Substitutions in a minibinder against a cobalamin-dependent protein

The target was a cobalamin-dependent protein from Rhodobacterales.

Target sequence: MSATDRKNTRGRVLVAKVGLDGHDRGAKVLTRMLGDQGFEVFYLGVRSTPRQIALKAFEEAVDAIAISLLSGAHVEVAHAIRAELQAAGIDHVAVSMGGLIPLGDAEALHAAGVSRCFHPGRGDDSPTAVAGIFDELVAQSRAGAESKS

Starting binder sequence: PKLSPEEEEQRERNERIARKWYEFFVKEEGWDLEEDFGRSSIFDFFAFFFGEEAAKTITDFLFLLLAR

Predicted starting complex, target first:
């Protein structure tokens, strides 16, 4: 199947909300925003487990995953997701994480395999800039997939 | 109480962010923010990228723009 099917998409992104909170409000906005920007977006829903995330990412051949998380278990969740991606043979898939990220967790999250942490700061202040970050995640993922062969 | 110069700069930056997202959501993509999502969903979206403090200011200003 062909490069033609991918011509009409900017990349394939899985959006998921991890944890016990049933709130999917922001994740739905993100899903629609990325879709409007040209990404093919899959929304897994609330209370997703790392295993469910990895299985869906494999099934849909996603390039990138965007994780929304409100708990303080960010680093543990990141490790679990990476382990499940590795077990599914798709360790190349890029992971980003947003929500309430504690001060100082960014380095630990990168070490756990999160390519981009979204948190307070300058930059990323426009729809174009946010879409560009997802372009980078898609490119990283696709480069990783090619080197794996 | 009066905002410090740094707080005024942050407010102005957050208002510029709000205008950029208003242009995208409403003018470019034709979203009905209140009908499609509501204020709390938009707040949660901005909190994902900018943190809760900035998200409150951005969301407040965005919805003021809608009220015009």
């Amino acid at each position: 199947m062909s490069a033609t099917d991918r011509k009409n998409t900017r990349g394939r992104v899985l959006v998921a909300k991890v944890g016990l909170d049933g709130h999917d409000r922001g994740a739905k906005v993100l899903t629609r925003m990325l879709g409007d920007q040209g990404f093919e977006v899959f929304y897994l829903g609330v209370r997703s487990t790392p295993r469910q995330i990895a299985l869906k990412a494999f099934e849909e051949a996603v390039d990138a995953i965007a994780i929304s998380l409100l708990s303080g278990a960010h680093v543990e969740v990141a490790h679990a997701i990476r382990a499940e991606l590795q077990a599914a043979g798709i360790d190349h898939v890029a992971v980003s994480m947003g929500g309430l990220i504690p001060l100082g967790d960014a380095e630990a999250l990168h070490a756990a395999g999160v390519s981009r942490c979204f948190h307070p700061g300058r930059g990323d202040d426009s729809p174009t800039a946010v879409a560009g970050i997802f372009d980078e995640l898609v490119a990283q993922s696709r480069a990783g997939a090619e080197s794996k062969s | 109480p009066k905002l410090s110069p740094e707080e005024e700069e942050q407010r102005e930056r957050n208002e510029r962010i709000a205008r950029k997202w208003y242009e995208f959501f409403v003018k470019e993509e034709g979203w009905d923010l209140e009908e499609d999502f509501g204020r709390s969903s938009i707040f949660d979206f901005f909190a994902f990228f900018f943190g809760e403090e900035a998200a409150k200011t951005i969301t407040d200003f965005l919805f003021l723009l809608l009220a015009r």

All structures and binding effects were computed predictions, not experimental measurements.

1. R13K+W21R+F49I. In binder helix 1, Arg13 contacted target Gly121 and Arg122, and Trp21 lay against Met33, Ser126, Pro127 and Val130. Phe49 in helix 3 touched target Leu30, Phe118 and Val130. The mutant ranked far below the starting design, which remained the incumbent. No reliable binding geometry emerged; placing a charge in Trp21's largely nonpolar site was a plausible cause.

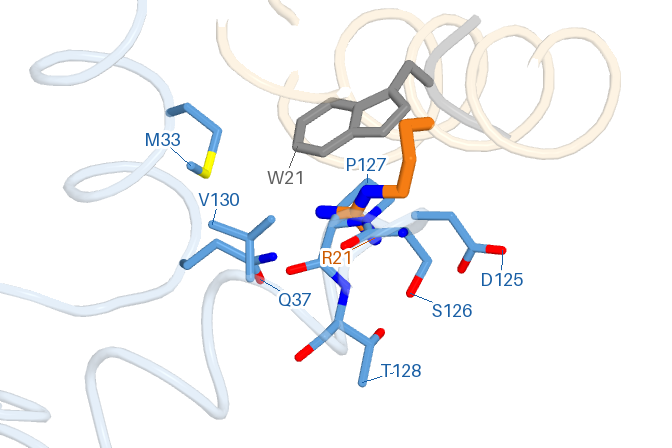
W21R overlaid on the earlier pose near target Met33, Pro127 and Val130, with the old side chain gray, the new one orange and target residues blue. Only one of the repeated predictions is pictured each time, with dashes for its possible hydrogen bonds; the text counts only contacts that most of the models share.

2. E29K+S41G+F49L+F50Y. Glu29 in helix 1 sat beside target Asp36. In helix 3, Ser41 touched target Arg25, Phe49 the patch around Phe118, and Phe50 Asp125. Predicted affinity rose, and this mutant became the incumbent. Lys29 stayed against target Asp36, probably relieving charge repulsion, while Tyr50 hydrogen-bonded to the Asp124 backbone. Leu49 retained target Phe118 and Val130, and Gly41 made only glancing contact. No substitution could be credited individually.

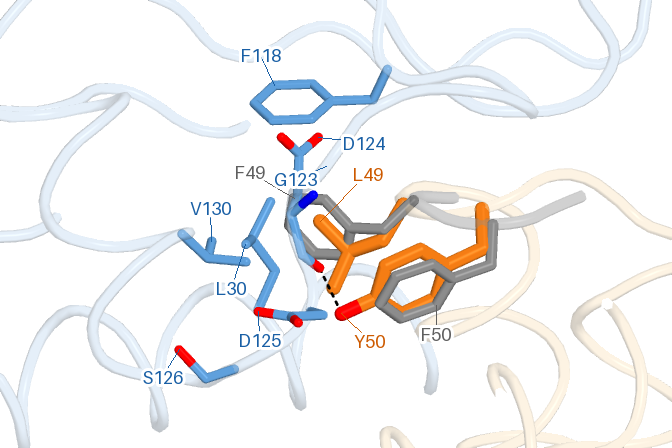
F49L+F50Y with target Phe118, Asp124, Asp125 and Val130.

3. K29E+D36L+E52K. Lys29 touched target Asp36, the binder's own Asp36 in helix 2 formed a salt bridge with target Arg32, and Glu52 in helix 4 met target Leu100. The calculation strongly disfavored the mutant. The salt bridge and Leu100 contact disappeared, and Glu29 again faced an acid, suggesting poorer charge matching.

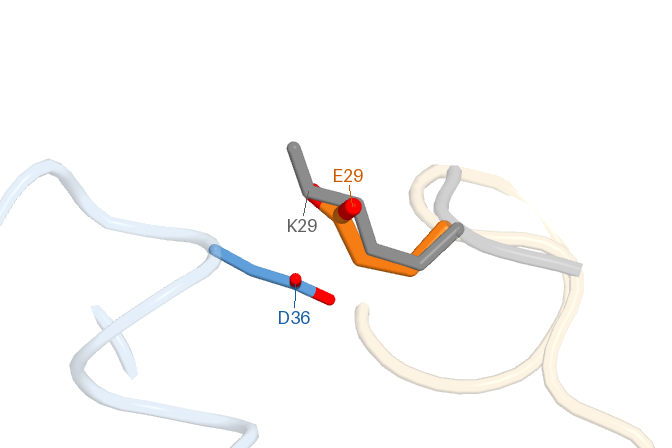
K29E beside target Asp36.

4. I17M+K29E+L49I+E52R. On the target, Ile17 touched Asp125, Lys29 Asp36, Leu49 Phe118 and Val130, and Glu52 Leu100. This mutant ranked lower than the incumbent. Met17 and Ile49 kept the same partners, so renewed repulsion at Glu29 or Arg52's loss of target Leu100 seemed likelier explanations.

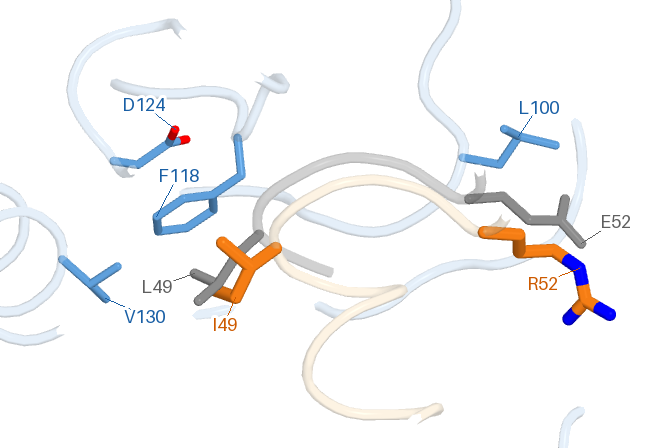
L49I+E52R with target Leu100, Phe118 and Val130.

5. F24P+K29R+D36W. Phe24 in helix 1 covered target Met33, Gln37 and Pro127, while binder Lys29 and Asp36 faced target Asp36 and Arg32, respectively. Predicted affinity fell sharply. The complex could not be modelled with confidence. Proline may have disrupted the helix, and tryptophan could not supply the salt bridge.

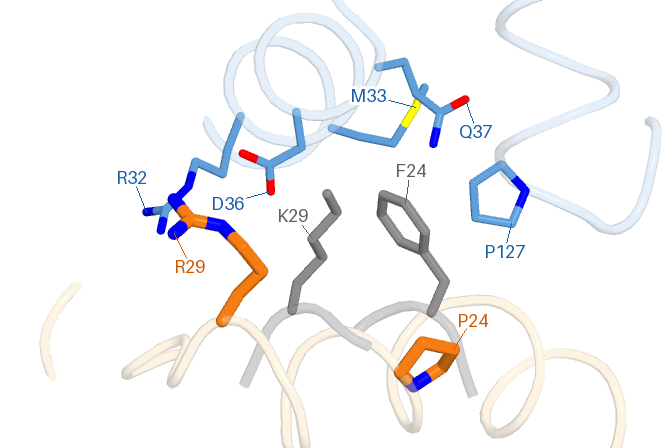
F24P+K29R with target Met33, Asp36, Gln37 and Pro127.

6. F45R+L49N+E52Y. Phe45 in helix 3 rested on target Val29, Leu30 and Met33, Leu49 on Phe118 and Val130, and Glu52 on Leu100. The combination was predicted to be very harmful. The binder's placement became uncertain, plausibly because arginine and asparagine are costly to bury against nonpolar side chains.

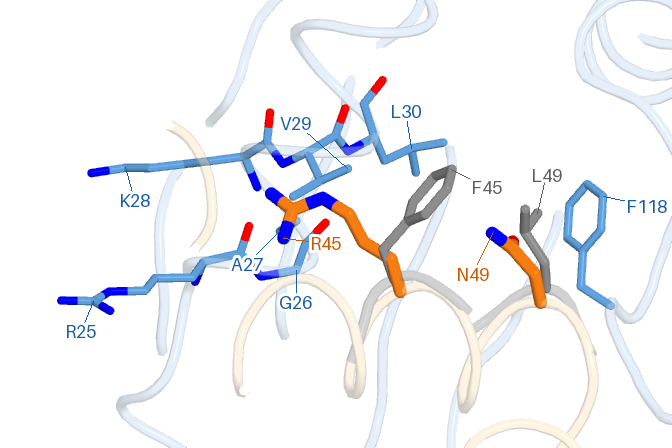
F45R+L49N overlaid on the earlier pose near target Val29, Leu30 and Phe118.

7. G41E+F45I+E52L. Gly41 grazed target Arg25, Gly26 and Val29, Phe45 spanned Val29, Leu30 and Met33, and Glu52 touched Leu100. The mutant ranked much lower. Glu41 reached target Arg25, but Ile45 missed Met33, Leu52 scarcely met Leu100, and binder Trp21 lost Val130. The smaller, branched isoleucine may have underfilled the hydrophobic interface.

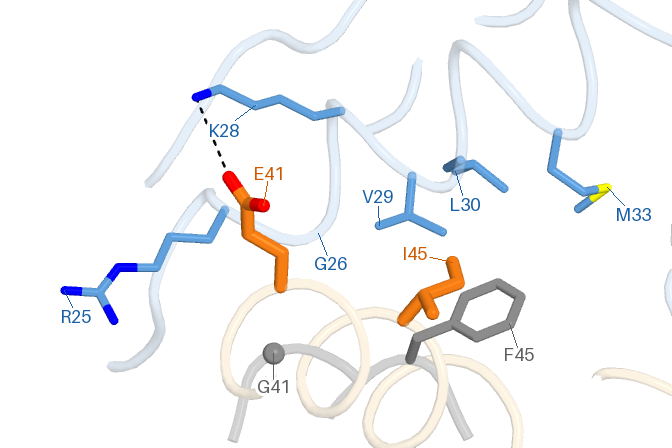
G41E+F45I with target Arg25, Val29, Leu30 and Met33.

8. R13S+W31F+F37L. Arg13 only brushed target Gly123. Trp31, in a binder loop, covered target Val29, Arg32 and Met33 and hydrogen-bonded to Asp36, while Phe37 in helix 2 touched target Lys28, Val29 and Arg32. A large drop in predicted affinity followed. Phe31 kept only Arg32, and Leu37 kept Val29 while adding a backbone hydrogen bond to target Arg25. Reduced aromatic surface and loss of the indole hydrogen bond probably both contributed.

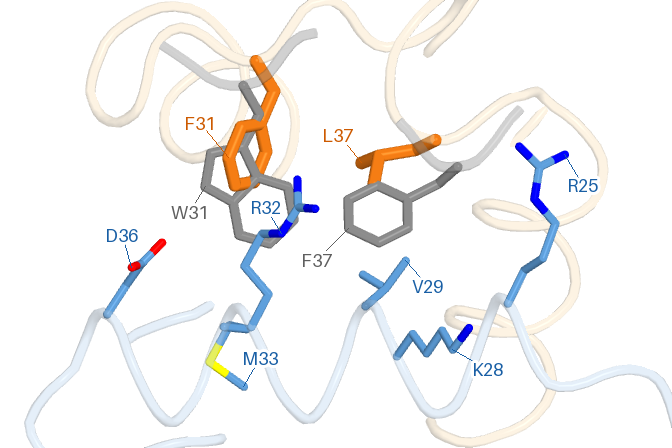
W31F+F37L with target Lys28, Val29, Arg32, Met33 and Asp36.

9. F24E+I42M+F45R+L49Y. Phe24, Ile42 and Phe45 together covered the target helix at Val29, Leu30, Met33 and Gln37, and Leu49 met target Phe118 and Val130. The mutant was heavily disfavored by the calculation. No dependable pose was found. As in mutant 6, which shared F45R, charge on a hydrophobic face was the suspected cause.

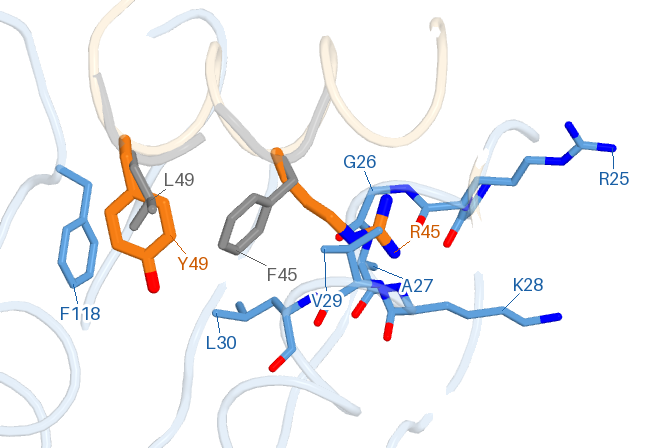
F45R+L49Y overlaid on the earlier pose near target Val29, Leu30 and Phe118.

10. F24N+I42H+E52D. Phe24 contacted target Met33, Gln37 and Pro127, Ile42 touched Val29, and Glu52 touched Leu100. Predicted affinity fell steeply. Asn24 retained only Pro127, and neither His42 nor Asp52 held a stable contact. Binder Phe25 switched from target Val29 to Met33, apparently too little to replace the lost nonpolar packing.

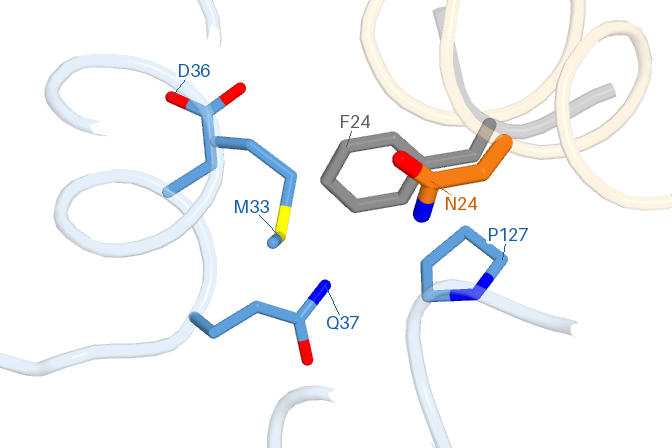
F24N with target Met33, Gln37 and Pro127.

11. K20A+G38Y+G41V+F48G. Lys20 in helix 1 formed a salt bridge with target Asp125, while Gly38 and Gly41 made little or no contact. Phe48 in helix 3 nestled among target Leu30, Ser68, Met97, Gly98 and Phe118. The mutant ranked far below the incumbent. Val41 reached target Arg25, but the salt bridge was gone and Gly48 only skimmed its surroundings. Emptying that pocket was probably costly.

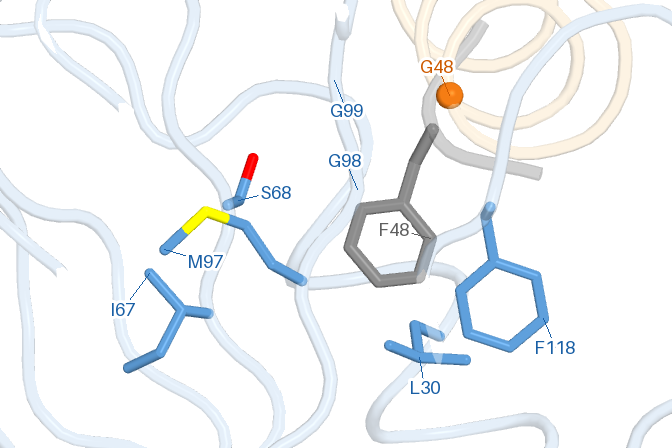
F48G with target Leu30, Ser68, Met97, Gly98 and Phe118.

12. R13D+W31F+D36Y+F48W. Arg13 grazed target Gly123, binder Trp31 and Asp36 engaged the helix around target Arg32, and Phe48 filled the pocket beside Leu30. Together the substitutions were predicted to be very harmful. Trp48 reached target Val15, Ala66 and Ile67, and Tyr36 made new hydrogen bonds, but the binder shifted. Phe31 had no stable partner, Trp21 lost target Val130, and Phe24 lost Met33 and Gln37. The larger ring may have gained local contacts at the expense of overall fit.

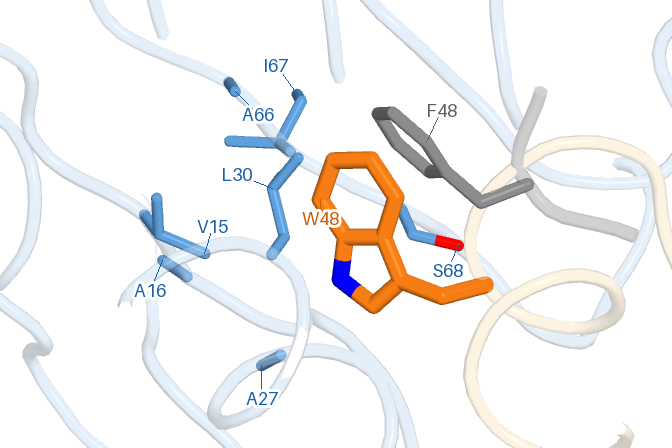
F48W with target Val15, Leu30, Ala66, Ile67 and Ser68.

13. K20H+D44E+A47V. Lys20 paired with target Asp125 and touched Ser126. In helix 3, Asp44 barely reached target His23 and Gly26, and Ala47 just brushed Gly99. The calculation favored this mutant, which became the incumbent. His20 hydrogen-bonded to the target backbone at Asp125, Glu44 did so at Arg25 and Gly26, and Val47 settled against Gly99 and Leu100. Slightly larger side chains at 44 and 47 probably closed gaps, although neither was tested alone.

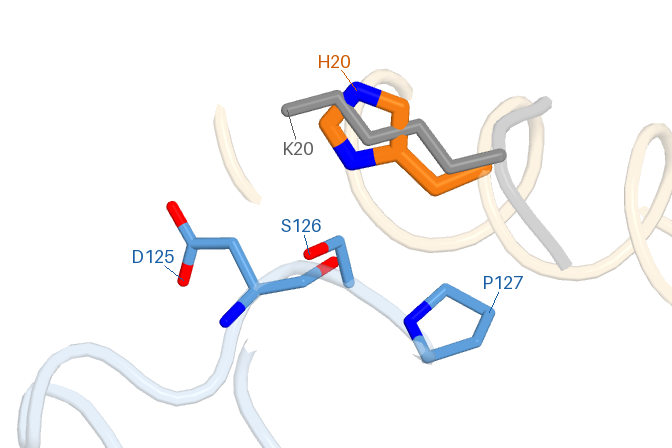
K20H with target Asp125, Ser126 and Pro127.

14. F24H+W31M+V47L+Y50F. Phe24 and Trp31 both covered target Met33, Val47 touched Gly99 and Leu100, and Tyr50 bonded to the Asp124 backbone. Against the new incumbent, predicted affinity dropped greatly. Leu47 added target Leu70, but His24 kept only Pro127, Met31 kept only Arg32, and Phe50 lacked the hydrogen bond. The salt bridge to target Arg32 also broke. These losses likely outweighed the added packing.

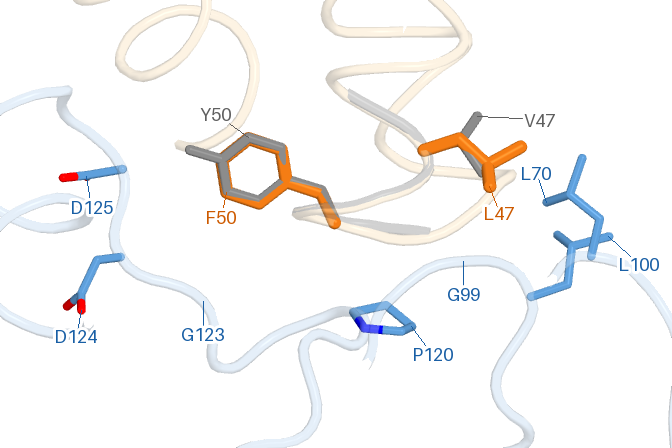
V47L+Y50F with target Leu70, Leu100, Asp124 and Asp125.

15. I17M+F37L+Y50L. Ile17 touched target Asp125, Phe37 engaged Arg25, Lys28, Val29 and Arg32, and Tyr50 bonded to Asp124. This mutant ranked much lower. Met17 kept its partner, whereas Leu37 lost Arg25 and Arg32, and Leu50 merely rested on Asp125. The missing ring at 37 and hydroxyl at 50 were the likeliest causes.

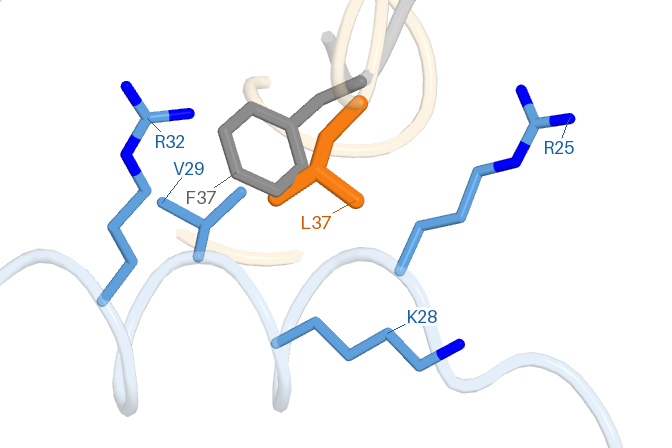
F37L with target Arg25, Lys28, Val29 and Arg32.

16. I17K+H20Y+W21R+E44N. Ile17 and His20 contacted target Asp125, Trp21 lay among Met33, Ser126, Pro127 and Val130, and Glu44 bonded to the Arg25 and Gly26 backbone. The substitutions were strongly disfavored by the calculation. No trustworthy pose remained to explain why, but the similar result for mutant 1 cast suspicion on W21R.

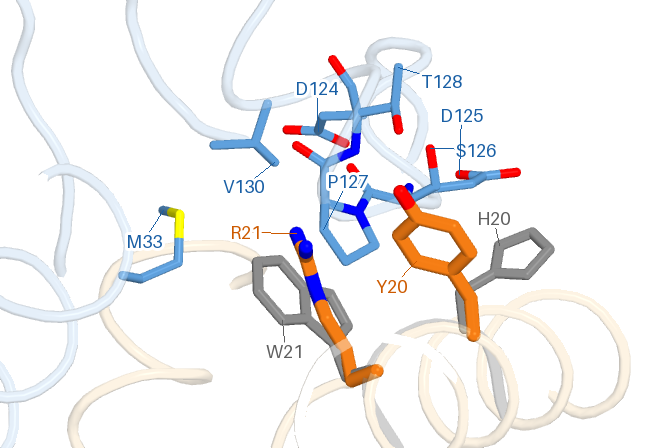
H20Y+W21R overlaid on the earlier pose near target Met33, Asp125, Pro127 and Val130.

The best design was mutant 13, which carried K20H+E29K+S41G+D44E+A47V+F49L+F50Y and ranked far above the start.

Final binder sequence: PKLSPEEEEQRERNERIARHWYEFFVKEKGWDLEEDFGRSGIFEFFVFLYGEEAAKTITDFLFLLLAR

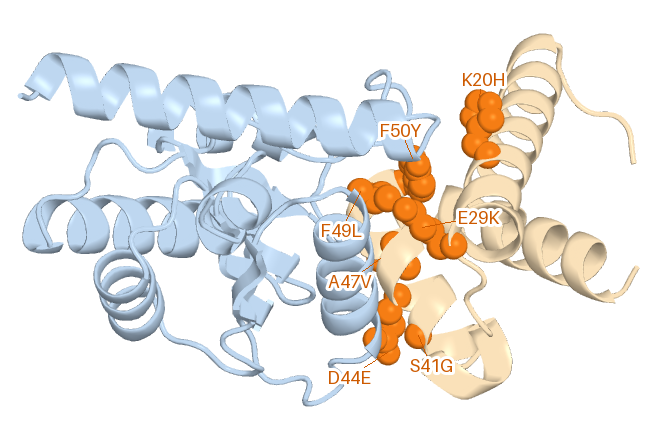
The final complex, with the target pale blue, the binder pale orange and side chains that differ from the start as orange spheres.

The predictions favored a hydrophobic, largely aromatic binder face: Trp21, Phe24, Trp31, Phe37, Ile42 and Phe45 over target Val29, Leu30, Met33 and Pro127, and Phe48 in the pocket beside Phe118. Aliphatic Val47 and Leu49 extended this face to target Leu100 and Val130. Around it, they favored binder Lys29 and Asp36 opposite target Asp36 and Arg32, with His20, Glu44 and Tyr50 hydrogen-bonding to the target backbone.

Disfavored mutants put charged or polar residues into the hydrophobic face, shrank its aromatic side chains, enlarged Phe48, returned an acid to position 29, or replaced binder Asp36 or Glu52. Because every mutant combined substitutions, these preferences at individual positions remained inferences.